Engineer: The target is a bacterial nitrogenase-associated protein: MTAQAAVKTVIFYEKPGCGGNRRQKTLLQEHGIELQVRDLLSTPWTRERLEPFFAGLEKDAMVNAAAPKIKSGEVDVAALSRDELIEKMLAEPLLIKRPLLEVGETRICGFDIPRLNALLEVGMPVPETINSCLKTDKCSSH

The starting minibinder is: SYADEEARFDRLLERYHRLVRQLRAQGQEGAQQRLHRFLMRLLDNGDFTEQEFREKSARLEAKLREFERRYLQ

Structure prediction before any mutation:
């Protein structure tokens, strides 16, 4: 039955050196998921490649609120249209909420454990660590 | 270099995952949980510097050797 036993693979776009992204990768790997890891900041994003990760999302769910230019007020997300925000993300990938994930044809923005559990058919723990995970994914430099 | 130290740390993470699989195959769930908790504490917040990668690599390697000796004899 080898044809139906293919290992589930996730393409994981991270910020290198980020401890939070490494915790997320560890959790996936411990649940049997194979990873193809990519550097989000050096990926040659085009609008066509990036926009599908944001399908159905409001601006707040697409943006890295900890990005320096957002914290300083240099980039005011509320003042930007969705299209303008995406254009700024193409120029400055630090603005993009991390991680970006590819699960087969599905594109996901953010480490959405309930959705990943459903898509990957795994049981990563959710409720008691969710505030810690959100706080620990603070690789917002730079 | 930063890249060399990061790559060394990531190779130790590969060794970590191999050890987790071995512990699970032996039914050593308690050991696997303790090793997992060690790694989660080691992977703290923020971007790691080159020196932090070196220090974390030393700590991870020592912990892996301890568990390998204790559980994989």
């Amino acid at each position: 039955m080898t044809a139906q036993a293919a290992v589930k693979t996730v393409i994981f776009y991270e910020k290198p050196g980020c401890g939070g992204n490494r915790r997320q990768k560890t959790l996936l790997q411990e649940h049997g998921i194979e990873l193809q890891v990519r550097d989000l900041l050096s990926t040659p994003w085009t609008r066509e490649r990036l926009e599908p990760f944001f399908a159905g999302l409001e601006k707040d769910a697409m943006v890295n609120a900890a990005a320096p230019k957002i914290k300083s007020g240099e980039v005011d997300v509320a003042a930007l249209s969705r299209d303008e925000l995406i254009e700024k993300m193409l120029a400055e990938p630090l603005l993009i909420k991390r991680p970006l994930l590819e699960v087969g044809e599905t594109r996901i923005c953010g480490f959405d454990i309930p959705r990943l559990n459903a898509l990957l058919e795994v049981g990563m723990p959710v409720p008691e660590t969710i505030n810690s995970c959100l706080k620990t994914d603070k690789c917002s430099s730079h | 270099s930063y890249a060399d130290e990061e790559a060394r740390f990531d190779r130790l993470l590969e060794r970590y995952h191999r050890l987790v699989r071995q512990l699970r195959a032996q039914g050593q769930e308690g050991a696997q949980q303790r090793l997992h908790r060690f790694l989660m504490r080691l992977l703290d917040n923020g971007d790691f510097t080159e020196q932090e990668f070196r220090e974390k690599s030393a700590r991870l390697e020592a912990k892996l050797r301890e568990f390998e000796r204790r559980y994989l004899q």

Analyst: All structures and outcomes here come from predictions of the interface, not from measurements.

Engineer: Does F53E improve binding to the target?

Analyst: Yes, it is a predicted improvement. In binder helix 3, F53 rests against target G17 and R22. Glutamate instead forms a salt bridge with R22, which probably outweighs losing binder E6's bridge to that arginine and binder F48's packing against target G19. This candidate becomes the parent, the design we build on.

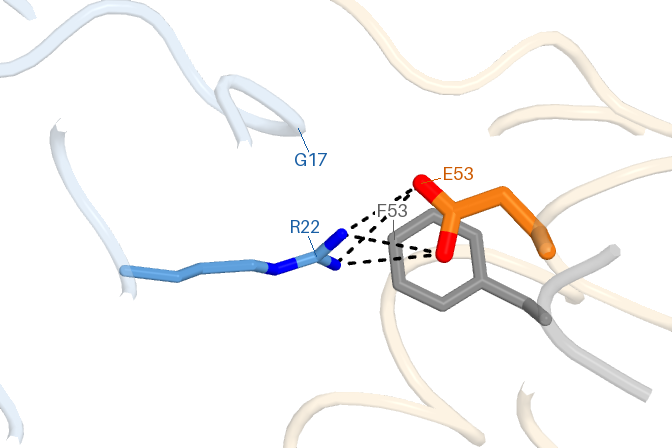
F53E, with the old side chain in gray, the new in orange, and target G17 and R22 in blue. In every panel, a dashed line is a polar contact in that particular model; the text goes by what most predictions agree on, which may be fewer bonds.

Engineer: Would you keep Y16R or drop it?

Analyst: Drop it; predicted binding suffers badly. The helix 1 tyrosine lies against target E30 and hydrogen-bonds to it. Arginine offers a complementary charge, yet the candidate has no reliable placement, suggesting the ring's fit matters.

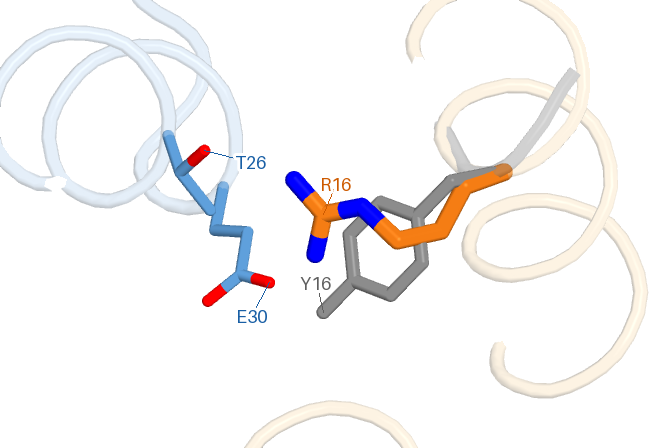
Y16R overlaid on the parent's pose, near target T26 and E30.

Engineer: How would F9M change engagement with the target?

Analyst: It greatly weakens predicted engagement. Both side chains pack against target R22 from helix 1, but the binder shifts, and its E6 and F48 lose hydrogen bonds to the target's G17 backbone. Flexible methionine may seat the helix differently.

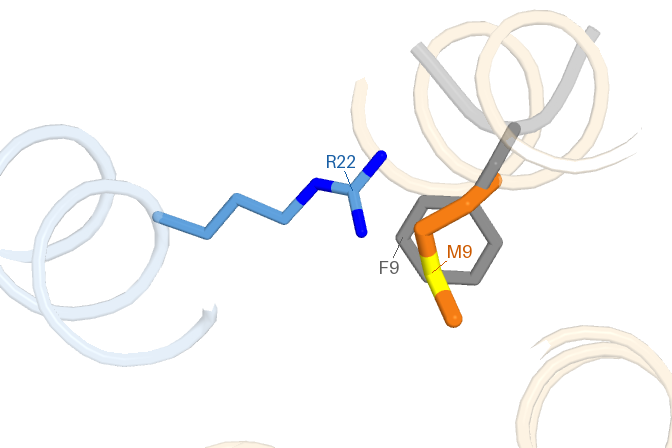
F9M beside target R22.

Engineer: Is R24K an improvement?

Analyst: No, a large predicted regression. Like arginine, lysine hydrogen-bonds from helix 1 to the backbone of target E30, so the contacts don't explain the loss.

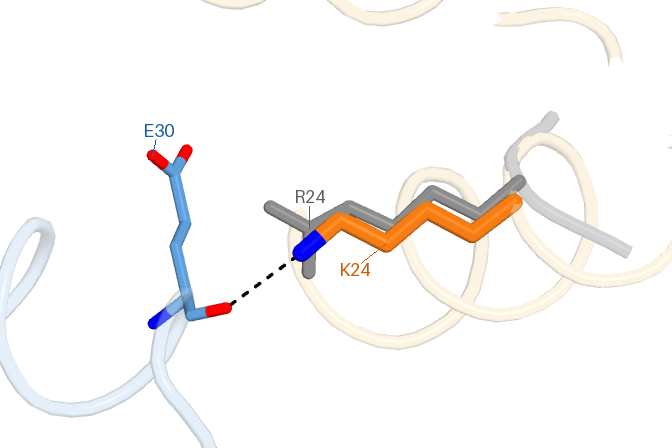
R24K beside target E30.

Engineer: Would you keep a candidate combining Y2H, M40Q, D44L and G46Y?

Analyst: Drop it; computed binding suffers severely, with no dependable pose. In the parent, Y2 grazes target P16 and G17, M40 packs against target R23 and T26, and D44 and G46 make backbone hydrogen bonds to target G20 and G19, respectively. Added bulk may crowd that close approach, but no single replacement can be blamed.

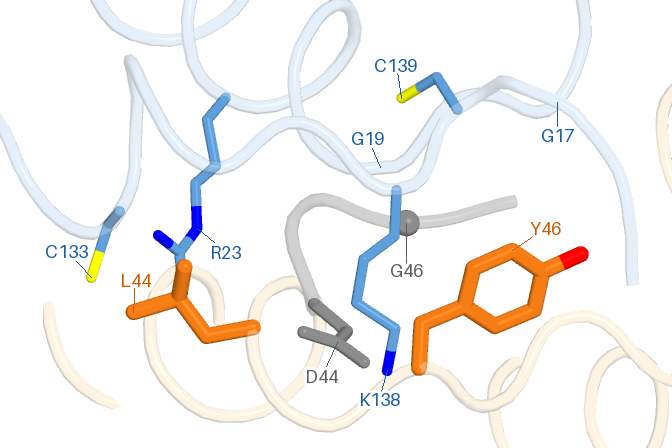
G46Y and D44L overlaid on the parent's pose, near target G17, G19, R23 and K138.

Engineer: What would T49E do to engagement?

Analyst: It is predicted to weaken it sharply. The loop threonine only brushes target H142, and glutamate finds no lasting partner. Neighboring binder F48 regains packing against target G19 but loses its backbone hydrogen bond to G17, so the harm may be indirect.

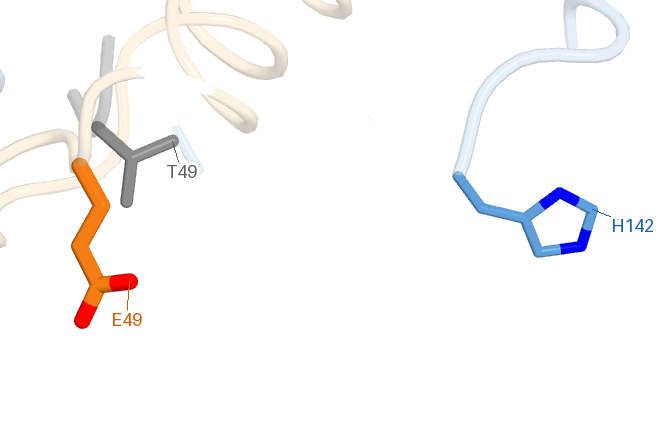
T49E near target H142.

Engineer: Do F9I, Y16R, D44E and E53A together improve binding?

Analyst: No, they give a large predicted regression, and the binder's placement becomes uncertain. The parent's F9 and E53 hold target R22, its Y16 meets target E30, and its D44 bonds to the target's G20 backbone. Y16R is damaging alone and might suffice to explain this.

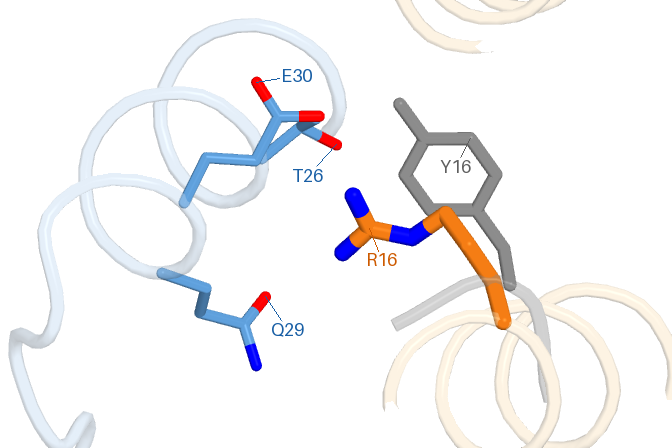
Y16R overlaid on the parent's pose, near target T26, Q29 and E30.

Engineer: Would you keep D44E by itself?

Analyst: Drop it; modelled binding suffers greatly. At the end of helix 2, the backbone hydrogen bond to target G20 gives way to glancing contacts with G19, G20 and R23, and the binder moves. The charge is unchanged, so the longer reach of the acid may be responsible.

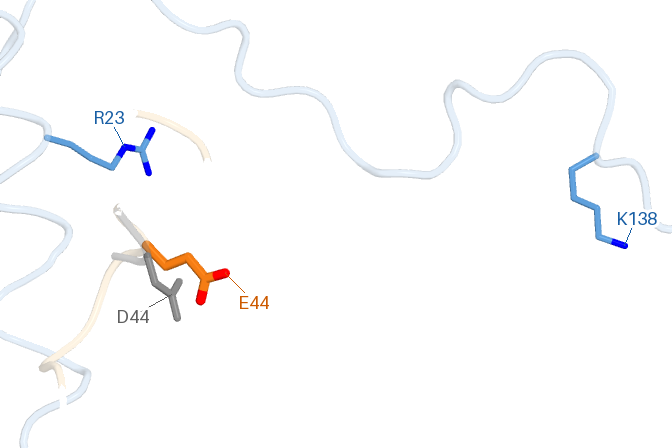
D44E near target R23 and K138.

Engineer: How would R24D change engagement?

Analyst: It weakens predicted engagement drastically, leaving no convincing pose. Aspartate's side chain cannot donate arginine's hydrogen bond to the target's E30 backbone and may repel that glutamate. Since lysine also fares poorly, charge alone seems insufficient.

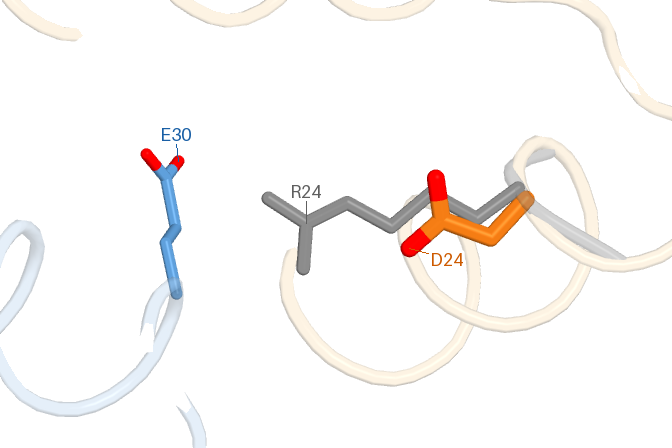
R24D overlaid on the parent's pose, beside target E30.

Engineer: Does G46Q represent an improvement?

Analyst: No, a large computed regression. Glutamine keeps the loop's backbone hydrogen bond to target G19 and adds packing against K138. The contacts don't account for the result; perhaps the loop needs glycine's conformational freedom.

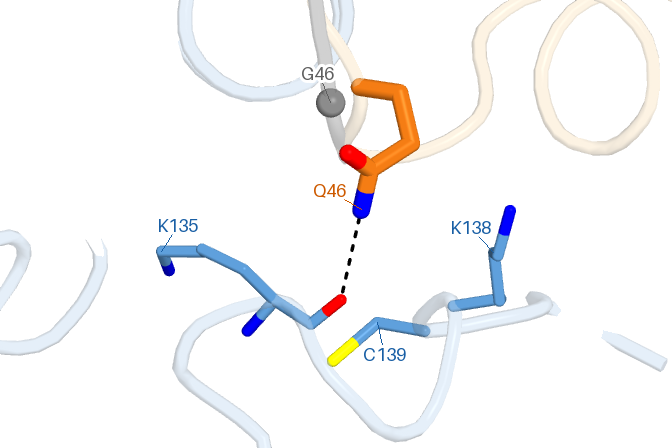
G46Q near target K135, K138 and C139.

Engineer: Keep or drop the combination of D10Q, L13E, N45F and G46D?

Analyst: Drop it; expected binding falls steeply, without a trustworthy pose. In helix 1, D10 forms a salt bridge with target R22 while L13 packs against it. In the binder's loop, N45 skims target residues including G19 and R23, and G46 bonds to the target's G19 backbone. Disturbing either region could be responsible.

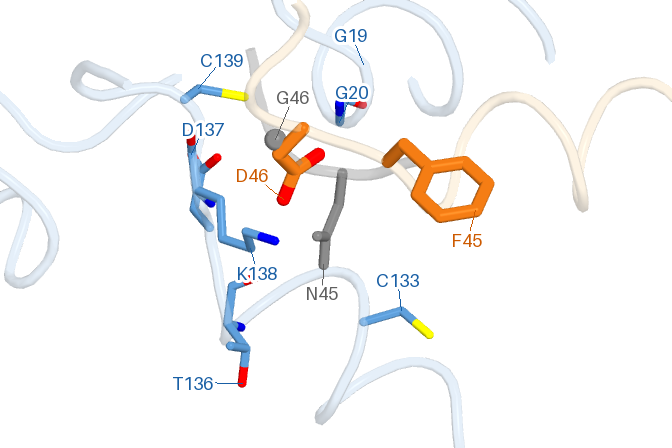
N45F and G46D overlaid on the parent's pose, near target G19, G20, T136 and K138.

Engineer: How would F48L affect engagement?

Analyst: It greatly weakens modelled engagement. Binder F48 makes a backbone hydrogen bond to target G17, whereas the leucine candidate cannot be placed with confidence. The ring may help shape the loop in this parent.

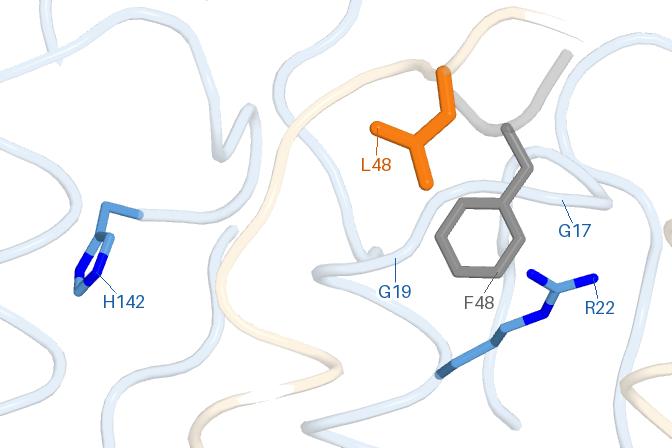
F48L near target G17, G19, R22 and H142.

Engineer: Does E6I improve binding?

Analyst: Yes, a predicted improvement. In helix 1, E6 touches target P16 and hydrogen-bonds to the target's G17 backbone. Isoleucine packs against both and makes a backbone hydrogen bond with target R22. A nonpolar side chain probably suits this proline-glycine surface, even though binder F48 loses its G17 bond and binder D10 now lies near the like-charged target E14. This is the new parent.

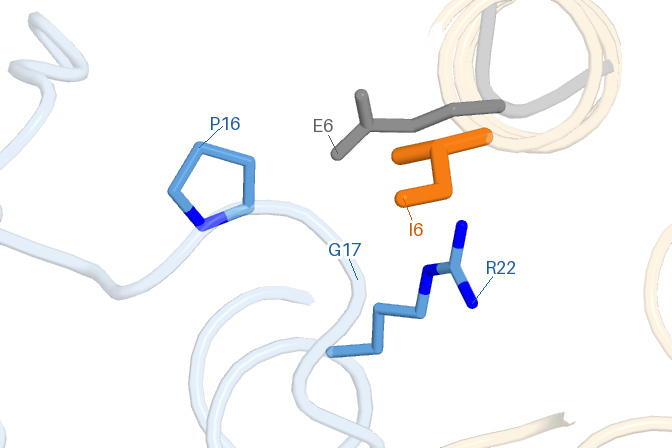
E6I beside target P16, G17 and R22.

Engineer: Would you keep D44Q?

Analyst: Either way; predicted binding hardly shifts. In this parent D44 merely grazes target R23, and glutamine only brushes target G19, G20 and R23, so little seems at stake. The parent retains D44.

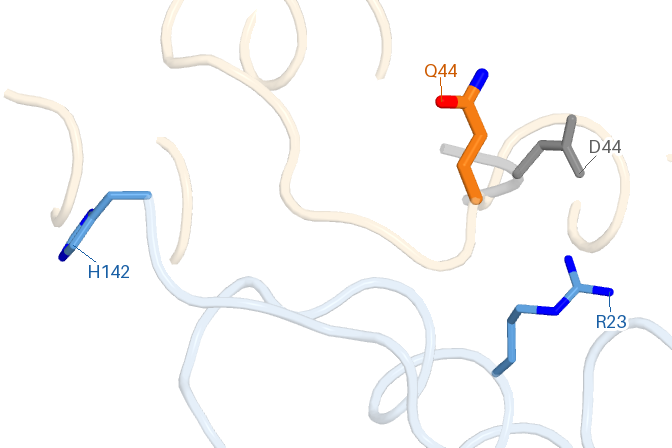
D44Q near target R23 and H142.

Engineer: How would D10E, L39Y, G46H and D47E together change engagement?

Analyst: They severely weaken computed engagement, and no clear pose emerges. The parent's D10 and D47 form salt bridges with target R22 and K15, while its L39 and G46 lightly touch target T26 and G19. Every replacement is larger, so crowding is plausible, though their effects can't be separated.

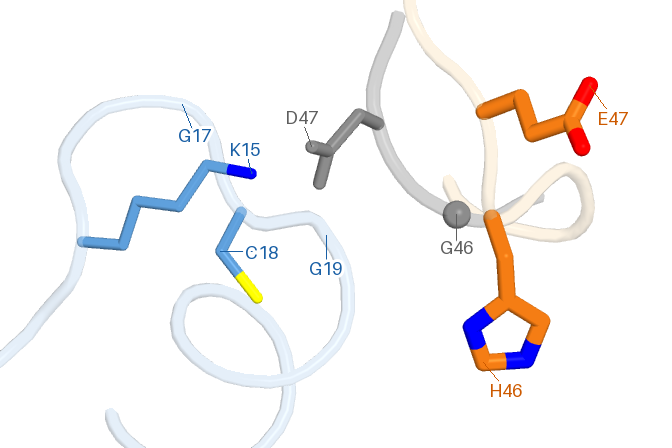
G46H and D47E overlaid on the parent's pose, near target K15, G17, C18 and G19.

Engineer: Is the candidate with I6V, F9V, D47A and F48H an improvement?

Analyst: Yes, predicted binding improves. Binder V6 preserves the contacts with target P16, G17 and R22, and binder V9 still packs against R22. In the loop, A47 gives up the salt bridge to target K15, and H48 loses phenylalanine's faint contacts. Binder M40 also loses a backbone hydrogen bond with target R23, and binder K56 approaches the like-charged R22. These changes don't explain the gain, and no replacement earns individual credit. All four carry forward.

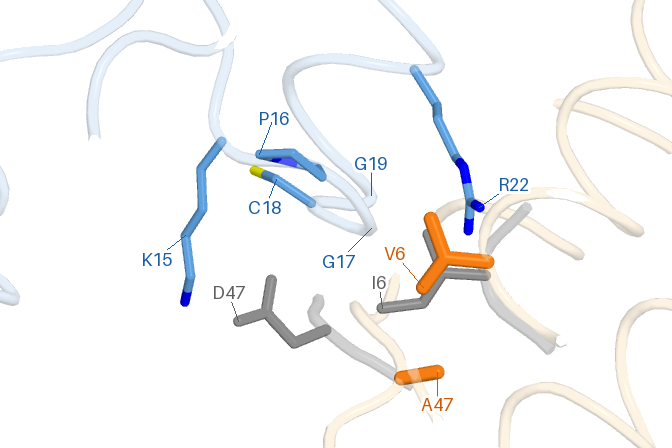
I6V and D47A near target K15, P16, G17 and R22.

Engineer: Would you keep or drop a candidate with V9E, R24N, M40H and L43Y?

Analyst: Drop it; predicted binding suffers heavily, and the binder has no reliable placement. In the parent's helix 1, V9 packs against target R22 and R24 hydrogen-bonds to the target's E30 backbone. In its helix 2, M40 rests against target R23 and T26, and L43 against target R22 and R23. Asparagine may be too short to reach E30, and the more polar side chains at 9, 40 and 43 may spoil the packing, but the effects can't be told apart.

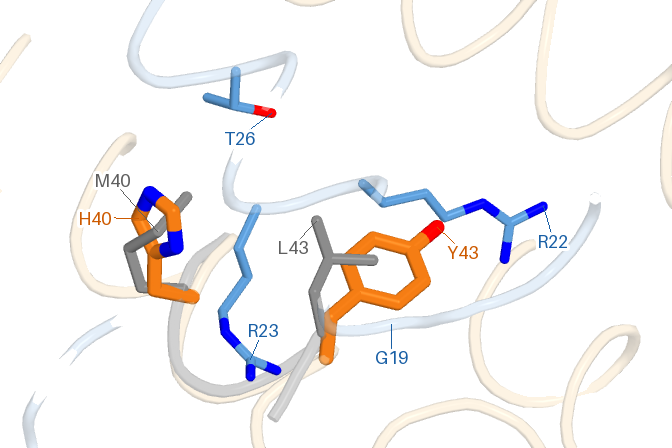
L43Y and M40H overlaid on the parent's pose, near target G19, R22, R23 and T26.

Engineer: Which design is best overall?

Analyst: The current parent, which differs from the start by E6V, F9V, D47A, F48H and F53E. It is predicted to bind far better than the start, with a confidently modelled interface: SYADEVARVDRLLERYHRLVRQLRAQGQEGAQQRLHRFLMRLLDNGAHTEQEEREKSARLEAKLREFERRYLQ

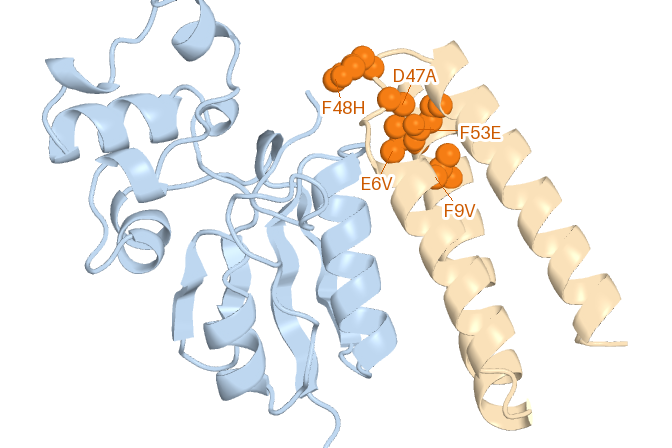
The final complex, with the target pale blue, the binder pale orange, and side chains that differ from the start as orange spheres.

Engineer: What does this target want from a binder?

Analyst: The predictions favor surrounding target R22 with acids at binder positions 10 and 53 and nonpolar packing from V9, L13 and L43. They also favor a branched, nonpolar residue at binder position 6 against target P16 and G17.

Along the target helix, binder L39, M40 and L43 cover target R23 and T26, and binder H17 hydrogen-bonds to target Q29, although none of these is tested alone. Target E30 takes hydrogen bonds from binder Y16, R24 and H36, with tyrosine and arginine preferred over the alternatives tried.

The predictions disfavor replacing binder G46, as well as placing methionine at 9, glutamate at 44 or 49, or leucine at 48. Yet positions 9, 44 and 48 accept other residues in later candidates, and the salt bridge to target K15 appears dispensable. Avoid assuming that a chemically similar replacement is safe, or that an added contact means better predicted binding.